# Mutational steps in a minibinder against VanY

The site on the D-alanyl-D-alanine carboxypeptidase VanY mixes greasy side chains, charged groups and a strand with hydrogen-bonding backbone. A binder must cover the nonpolar surface while compensating any polar groups it strips of water. All structures and binding outcomes here are computed, and none has been measured.

Target: MDRAPEGKWIEKNAWKYGFILRYPSDKTDVTGIQYEPWHIRYVGLPHSTIMQKMNLALEEYLNYLKEEESISASIEGKKYTMSYYRFFQNKTMDVEIPLNEFREISVNNMDGVIMTTSS

Starting 71-residue minibinder: MSEKIKYKDPNEKFEIPLDMDLLREYLKPFSEKEQEEILAEFLKRLAEAFKNGEGGYITAEKILEVLKKIQ

The two are predicted to dock like this:
């Protein structure tokens, strides 16, 4: 446990603003990095909310999306669809995006990208 | 209707090593409730910077700049 009050607050609340604690104390086997209470990573909403609720490190979340290929979640009355697209050999790819929906493309540290849409 | 978009994966860094000593020193004169409100607004403003494509490198100077604007 980090004894600094601001560090504790950030650990408990950063997910509300699109951030995760990058190297949590209980995930060293997954991340390969020891606890770093000062290190946050922007992932955006709804990703940070899902990761908090499922207790997932970034590596676990990205593998989950890669395996599921597409998931949906309702958060505070908004529906989100997250789709994992694999990036092959520096080639361009065609992605279908509904024209009148909010959309966001997220980078990841693996072999693909995540498309998030909401309505 | 749907639209096809050609996309090549950009490799971007969204990592922020926070300067906890700077945050603690800035927050020191505020009450606990005020500190929480400042931290919430701080994270909101950082998130806005990332959404606008400004979040590649966050320095101690940028952190202090964001904190000063909250007041």
């Amino acid at each position: 446990m980090d004894r600094a009050p601001e560090g504790k607050w950030i650990e408990k609340n950063a997910w509300k603003y699109g951030f995760i604690l990058r190297y949590p104390s209980d995930k060293t086997d997954v991340t390969g990095i020891q606890y770093e209470p000062w290190h946050i990573r922007y992932v955006g909403l709804p990703h940070s909310t899902i990761m908090q609720k499922m207790n997932l490190a970034l590596e676990e979340y990205l593998n989950y999306l890669k395996e599921e290929e597409s998931i949906s979640a309702s958060i505070e009355g908004k529906k989100y669809t997250m789709s994992y697209y694999r990036f092959f050999q520096n080639k361009t790819m065609d992605v279908e995006i509904p024209l009148n929906e909010f959309r966001e493309i997220s980078v990841n540290n693996m072999d693909g990208v995540i498309m998030t849409t909401s309505s | 209707m749907s639209e096809k978009i050609k996309y090549k994966d950009p490799n971007e860094k969204f990592e922020i090593p926070l300067d906890m000593d700077l945050l603690r020193e800035y927050l020191k004169p505020f009450s606990e409730k005020e500190q929480e409100e400042i931290l919430a607004e701080f994270l909101k403003r950082l998130a806005e910077a990332f959404k606008n494509g400004e979040g590649g490198y966050i320095t101690a100077e940028k952190i202090l700049e964001v904190l000063k604007k909250i007041q």

In the starting model, the binder's N-terminal loop and a strand pair with the target's backbone, and two helices rest alongside. Each step mutates the current lead, initially this design.

## Step 1: F14G, E36R, A40E

This variant's predicted engagement with the target remains steady, so the lead stands. Binder Gly14 loses the ring's packing on target Arg41, Tyr42 and Val107 but keeps the backbone hydrogen bond to Tyr42, suggesting that the ring is dispensable. Binder Arg36 and Glu40 still touch target Trp9, and Glu40 adds a hydrogen bond to target Tyr17.

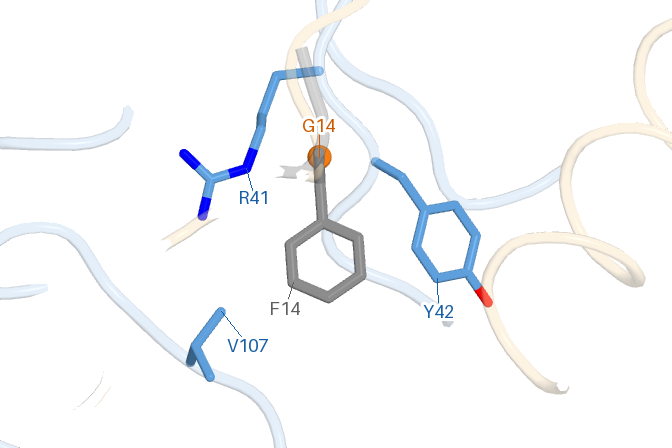
F14G beside target Arg41, Tyr42 and Val107, with the old side chain gray, the new orange and target residues blue. Each close-up shows one of several predicted models, with close polar atoms joined by dashes; some don't hold up in repeat predictions, and the text doesn't count them.

## Step 2: E3D, L43A

The predicted outcome is essentially no change in affinity, and the lead stays. Binder Ala43 retains target Trp9 and Tyr17 but no longer reaches Ala14 or Phe19. The pose shifts, loosening the N-terminal loop, including Asp3. New packing by binder Leu18 and Met20 may compensate.

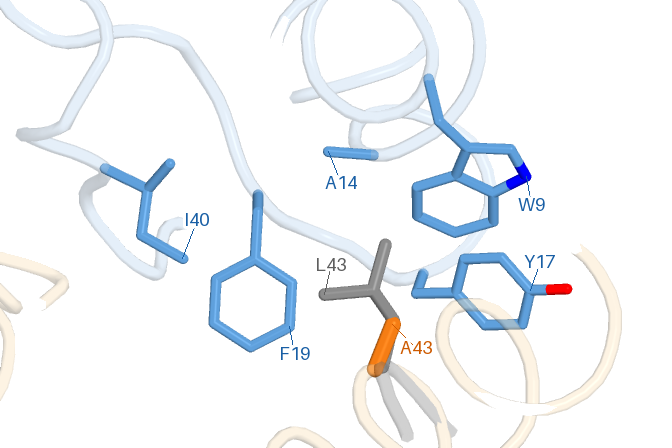
L43A near target Trp9, Ala14, Tyr17 and Phe19.

## Step 3: E15Y, L18Y

Modelled affinity declines, and the variant is dropped. Binder Tyr15 cannot make glutamate's salt bridges to target Arg22 and Arg41, although binder Asp9 takes them up in a shifted pose. Binder Tyr18 loses the backbone hydrogen bond to target Trp38. Either change could weaken the strand's hold.

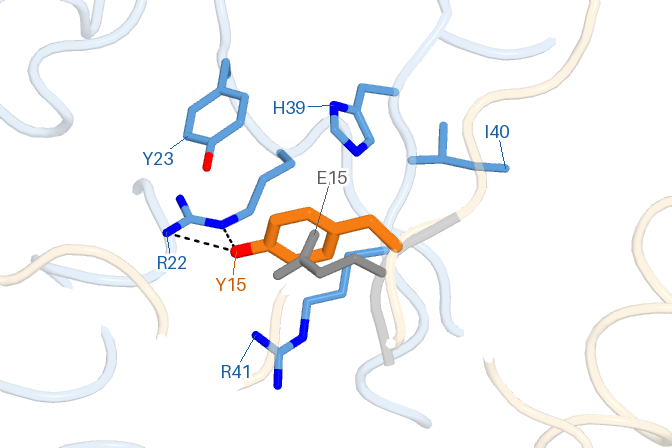
E15Y near target Arg22, His39 and Arg41.

## Step 4: I5G, K6R, K51E

This variant is predicted to associate more readily and becomes the current lead. Binder Lys51, at the end of the second helix, only grazed target Tyr42; Glu51 hydrogen-bonds to it and forms a salt bridge with target Arg103. Binder Gly5 and Arg6 hold no stable contact as the pose shifts and the N-terminal pairing lapses. The new polar contacts plausibly help, though no mutation is isolated.

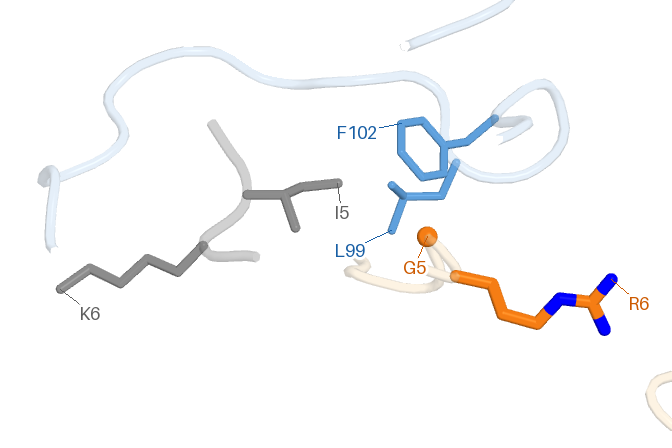
I5G and K6R near target Leu99 and Phe102, with the old binder overlaid on the new pose.

## Step 5: E15Q, L27Y, E36A

The modelled interaction loses much of its strength, and the lead is retained. Binder Gln15 keeps the hydrogen bond to target His39 but, being neutral, forfeits both arginine salt bridges. Binder Tyr27 adds a hydrogen bond to target Glu6, and Ala36 still meets target Trp9. As in step 3, the missing charge is a likely cost.

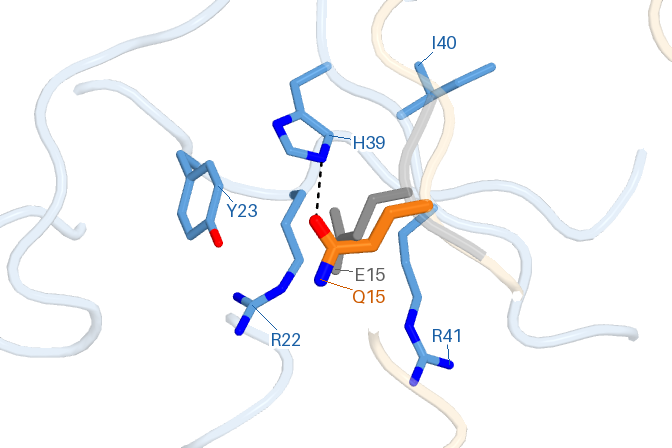
E15Q near target Arg22, His39 and Arg41.

## Step 6: E3I, I16E, L18I

With these mutations, predicted binding declines, and none is kept. Binder Ile16 lay against target Phe19 and Ile40 and paired with the Ile40 backbone. Glu16 does neither, probably because a carboxylate suits this greasy patch poorly. The pose shifts and binder Phe14 also unpairs, while Ile18 preserves leucine's contacts and Ile3 reaches target Ile105.

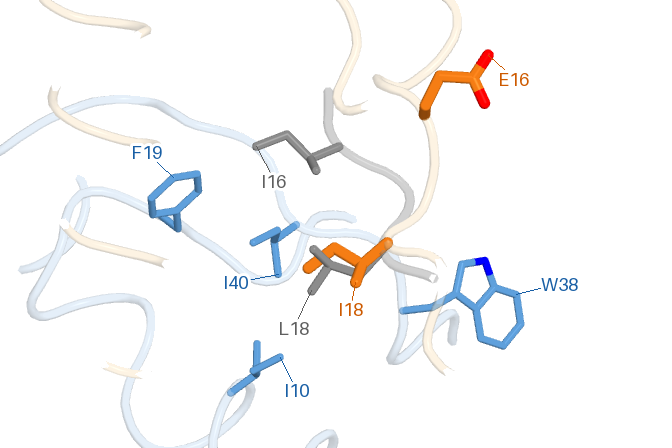
L18I and I16E near target Ile10, Phe19, Trp38 and Ile40.

## Step 7: D9Q, L39E, F50Q

Predicted engagement fades, leaving the lead unchanged. In the second helix, binder Leu39 spanned target Glu6, Trp9 and Ile10; Glu39 keeps only Trp9 in a shifted pose. Binder Gln50 loses target Phe19, and Gln9 finds no lasting partner. Polar groups probably cover these largely nonpolar surfaces badly.

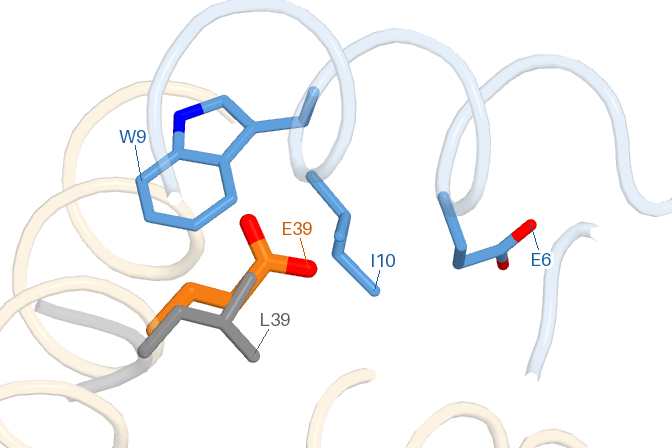
L39E near target Glu6, Trp9 and Ile10.

## Step 8: F14A, P17K, F50Y

The expected outcome is little change in affinity, so the lead stands. Binder Ala14 preserves the backbone bond to target Tyr42, again suggesting that the ring is optional. Binder Tyr50 retains the aromatic packing on target Phe19 and Tyr42, and Lys17 settles against target Trp38 and His39.

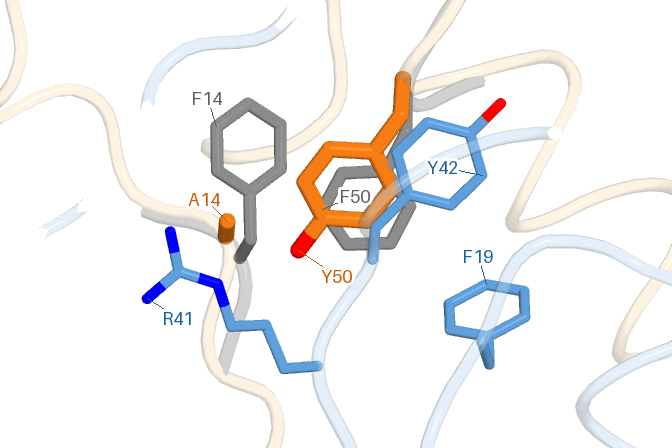
F14A and F50Y near target Phe19, Arg41 and Tyr42.

## Step 9: N11H, L39R

Computed affinity declines, and both mutations are discarded. Binder residue 11 is marginal before and after. Binder Arg39, like glutamate, loses target Glu6 and Ile10, and the pose shifts. That both charges fare poorly suggests a need for nonpolar packing here.

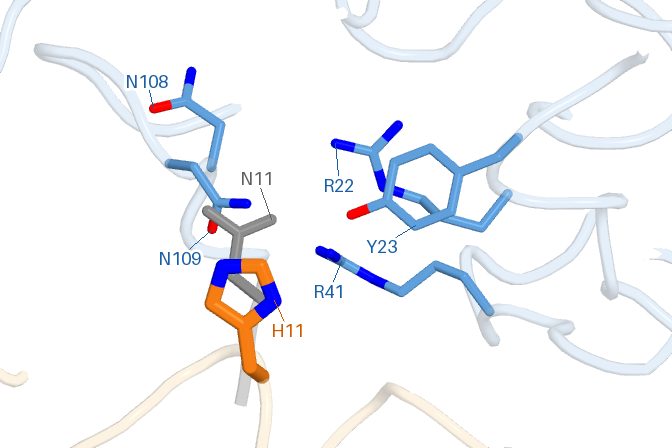
N11H near target Arg41, Asn108 and Asn109.

## Step 10: L27M, L39A, L43Q

This variant is predicted to associate far less readily and is set aside. No reliable pose emerges, so its contacts are unknown. The three binder leucines covered target Glu6, Trp9, Ile10, Ala14, Tyr17 and Phe19. Altering them together may remove too much hydrophobic support, even though L43A was tolerated earlier.

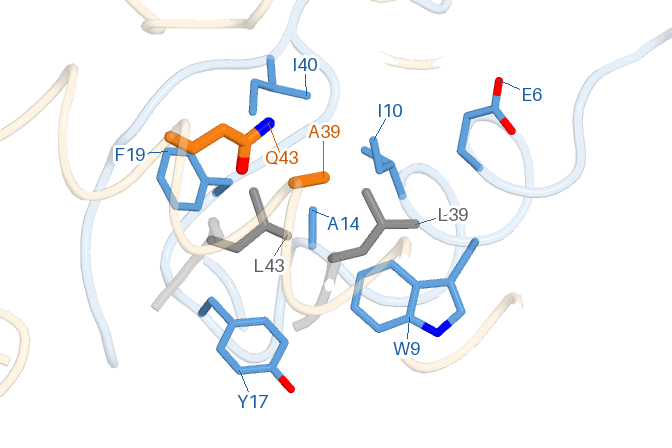
L43Q and L39A overlaid on the earlier design's pose, near target Trp9, Ile10, Tyr17 and Phe19.

## Step 11: F14D, A47I

The predicted interaction loses strength against the current lead, which stays. Binder Asp14 and Ile47 keep their predecessors' partners, but the pose shifts and binder Glu51 leaves target Tyr42. Extra bulk at 47, against target Phe19 and Tyr42, or the charge at 14 might be responsible.

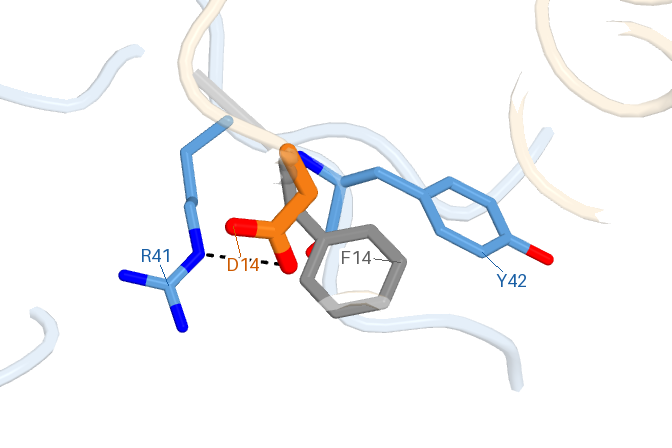
F14D beside target Arg41 and Tyr42.

## Step 12: E3R, P10Q, A40L

When these mutations enter the lead, modelled binding declines, so they are dropped. Binder Gln10 loses proline's packing on target Val107 and may leave the loop more flexible. Binder Leu40 meets target Trp9 and Tyr17 as alanine did, and residue 3 remains unengaged.

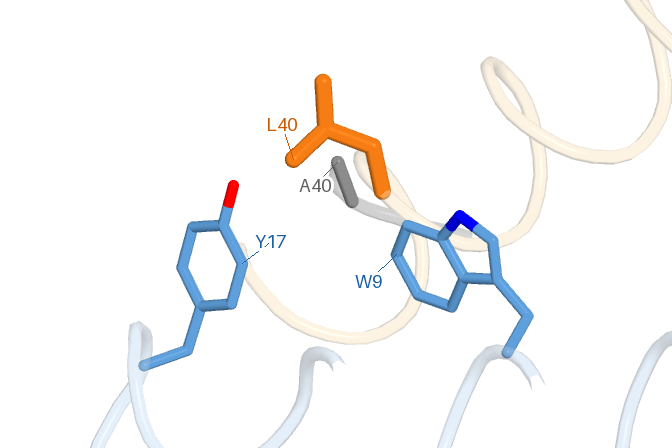
A40L beside target Trp9 and Tyr17.

## Step 13: K8N, P17R, R24Y

Engagement is predicted to remain steady, and the lead is unchanged. Binder Tyr24 still touches target Glu6 but loses arginine's salt bridge, perhaps offset by binder Arg17 resting on target Trp38 and His39. Binder Asn8, like lysine, has no stable contact.

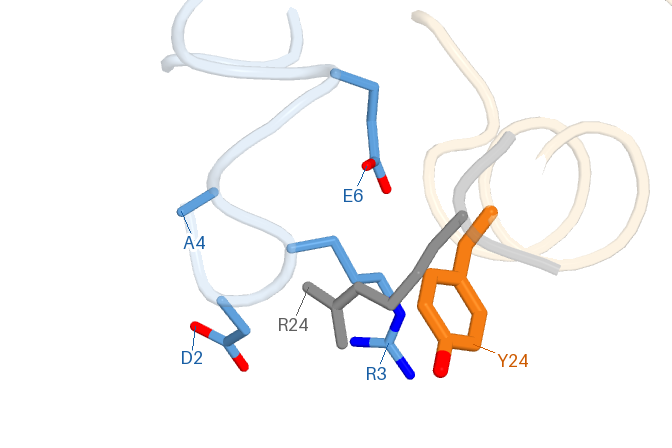
R24Y near target Arg3 and Glu6.

## Step 14: P10L, R24Y

The predicted outcome is a loss of affinity, and neither mutation is kept. Binder Tyr24 again forgoes the salt bridge, and Leu10 moves from target Val107 to Ser106. Since R24Y was tolerated with other partners, losing proline's rigidity is the likelier cause, consistent with step 12.

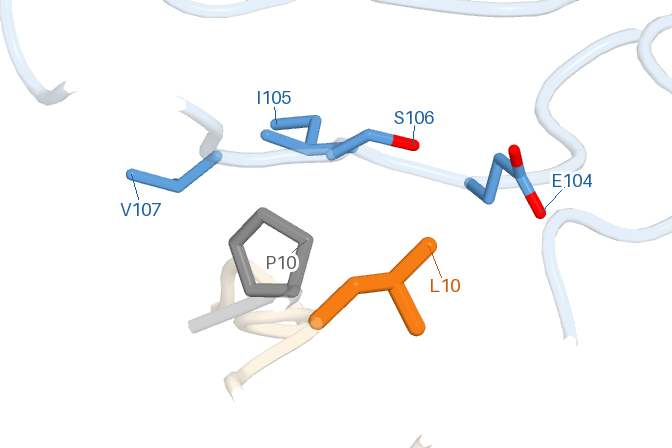
P10L near target Ser106 and Val107, with the old binder overlaid on the new pose.

## Step 15: K8I, I16V

Predicted affinity improves, making this the current lead. Binder Lys8 was unengaged; Ile8 nestles among target Val43, His47, Tyr61, Leu62, Ser106 and Ile114. As the pose shifts, binder Tyr7 gains a backbone hydrogen bond to target Arg41 and packs on Tyr42 and Val43. Binder Val16 keeps its pairing with target Ile40 but loses Phe19, and Glu15 releases target Arg22. Filling a largely nonpolar pocket probably outweighs these losses, though the mutations are not separated.

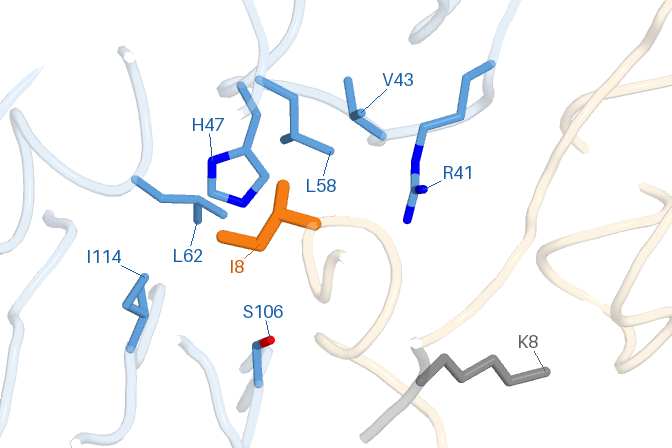
K8I among target Val43, His47, Leu62, Ser106 and Ile114, with the old binder overlaid on the new pose.

## Step 16: D9E, L39D, E51D

This variant is expected to associate far less readily, and the lead stands. Binder Asp39 loses target Glu6 and Ile10, as the other charged replacements did. Binder Glu9 loses target Ser106, while Asp51 keeps Tyr42. Binder Ile8 slips off target Tyr61, and Glu15 regaining target Arg22 evidently does not compensate.

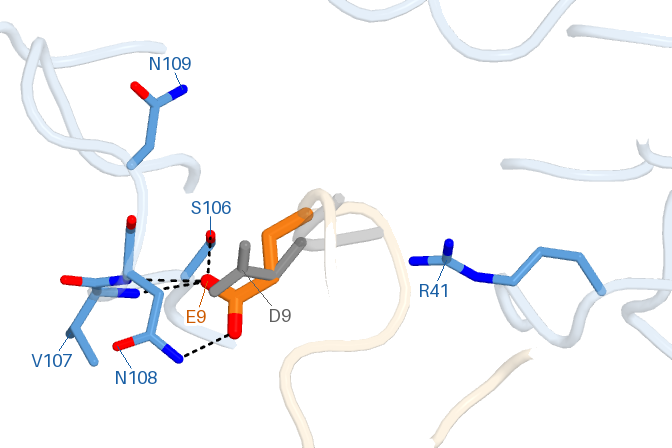
D9E near target Arg41 and Ser106.

## What the predictions favor

The best design is the step 15 variant, carrying I5G, K6R, K8I, I16V and K51E. Its modelled interface is confident, and it is predicted to bind far better than the start.

Final sequence: MSEKGRYIDPNEKFEVPLDMDLLREYLKPFSEKEQEEILAEFLKRLAEAFENGEGGYITAEKILEVLKKIQ

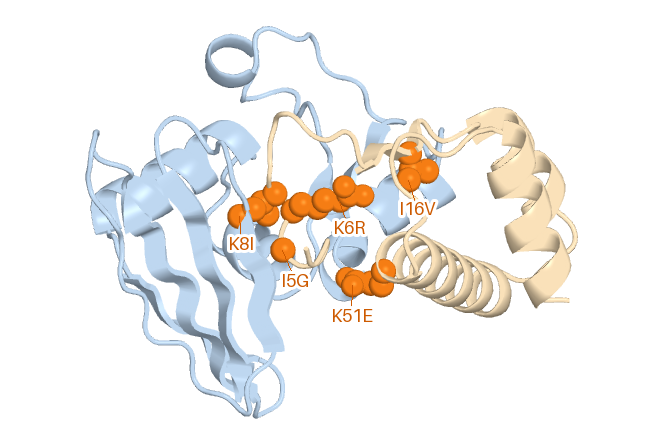
The final complex, with the target pale blue, the binder pale orange and side chains differing from the start as orange spheres.

The predictions favor a binder strand paired with target Trp38, Ile40 and Tyr42, with nonpolar side chains at binder positions 16 and 18. Glutamate suits position 15, beside target Arg41, whereas position 14 can be small. In the preceding loop, they favor isoleucine at 8 for the pocket around target Val43 and Leu62, and proline at 10.

Along the second helix, they favor leucine at 39 against target Trp9 and Ile10, nonpolar residues at 43 and 47, an aromatic ring at 50 against target Phe19, and glutamate at 51 beside target Tyr42. The original N-terminal pairing appears expendable. The changes to avoid are charge at 16 or 39, loss of charge at 15, replacement of the proline at 10, and removal of several helical leucines together. Each preference is an inference from mutations made in combination.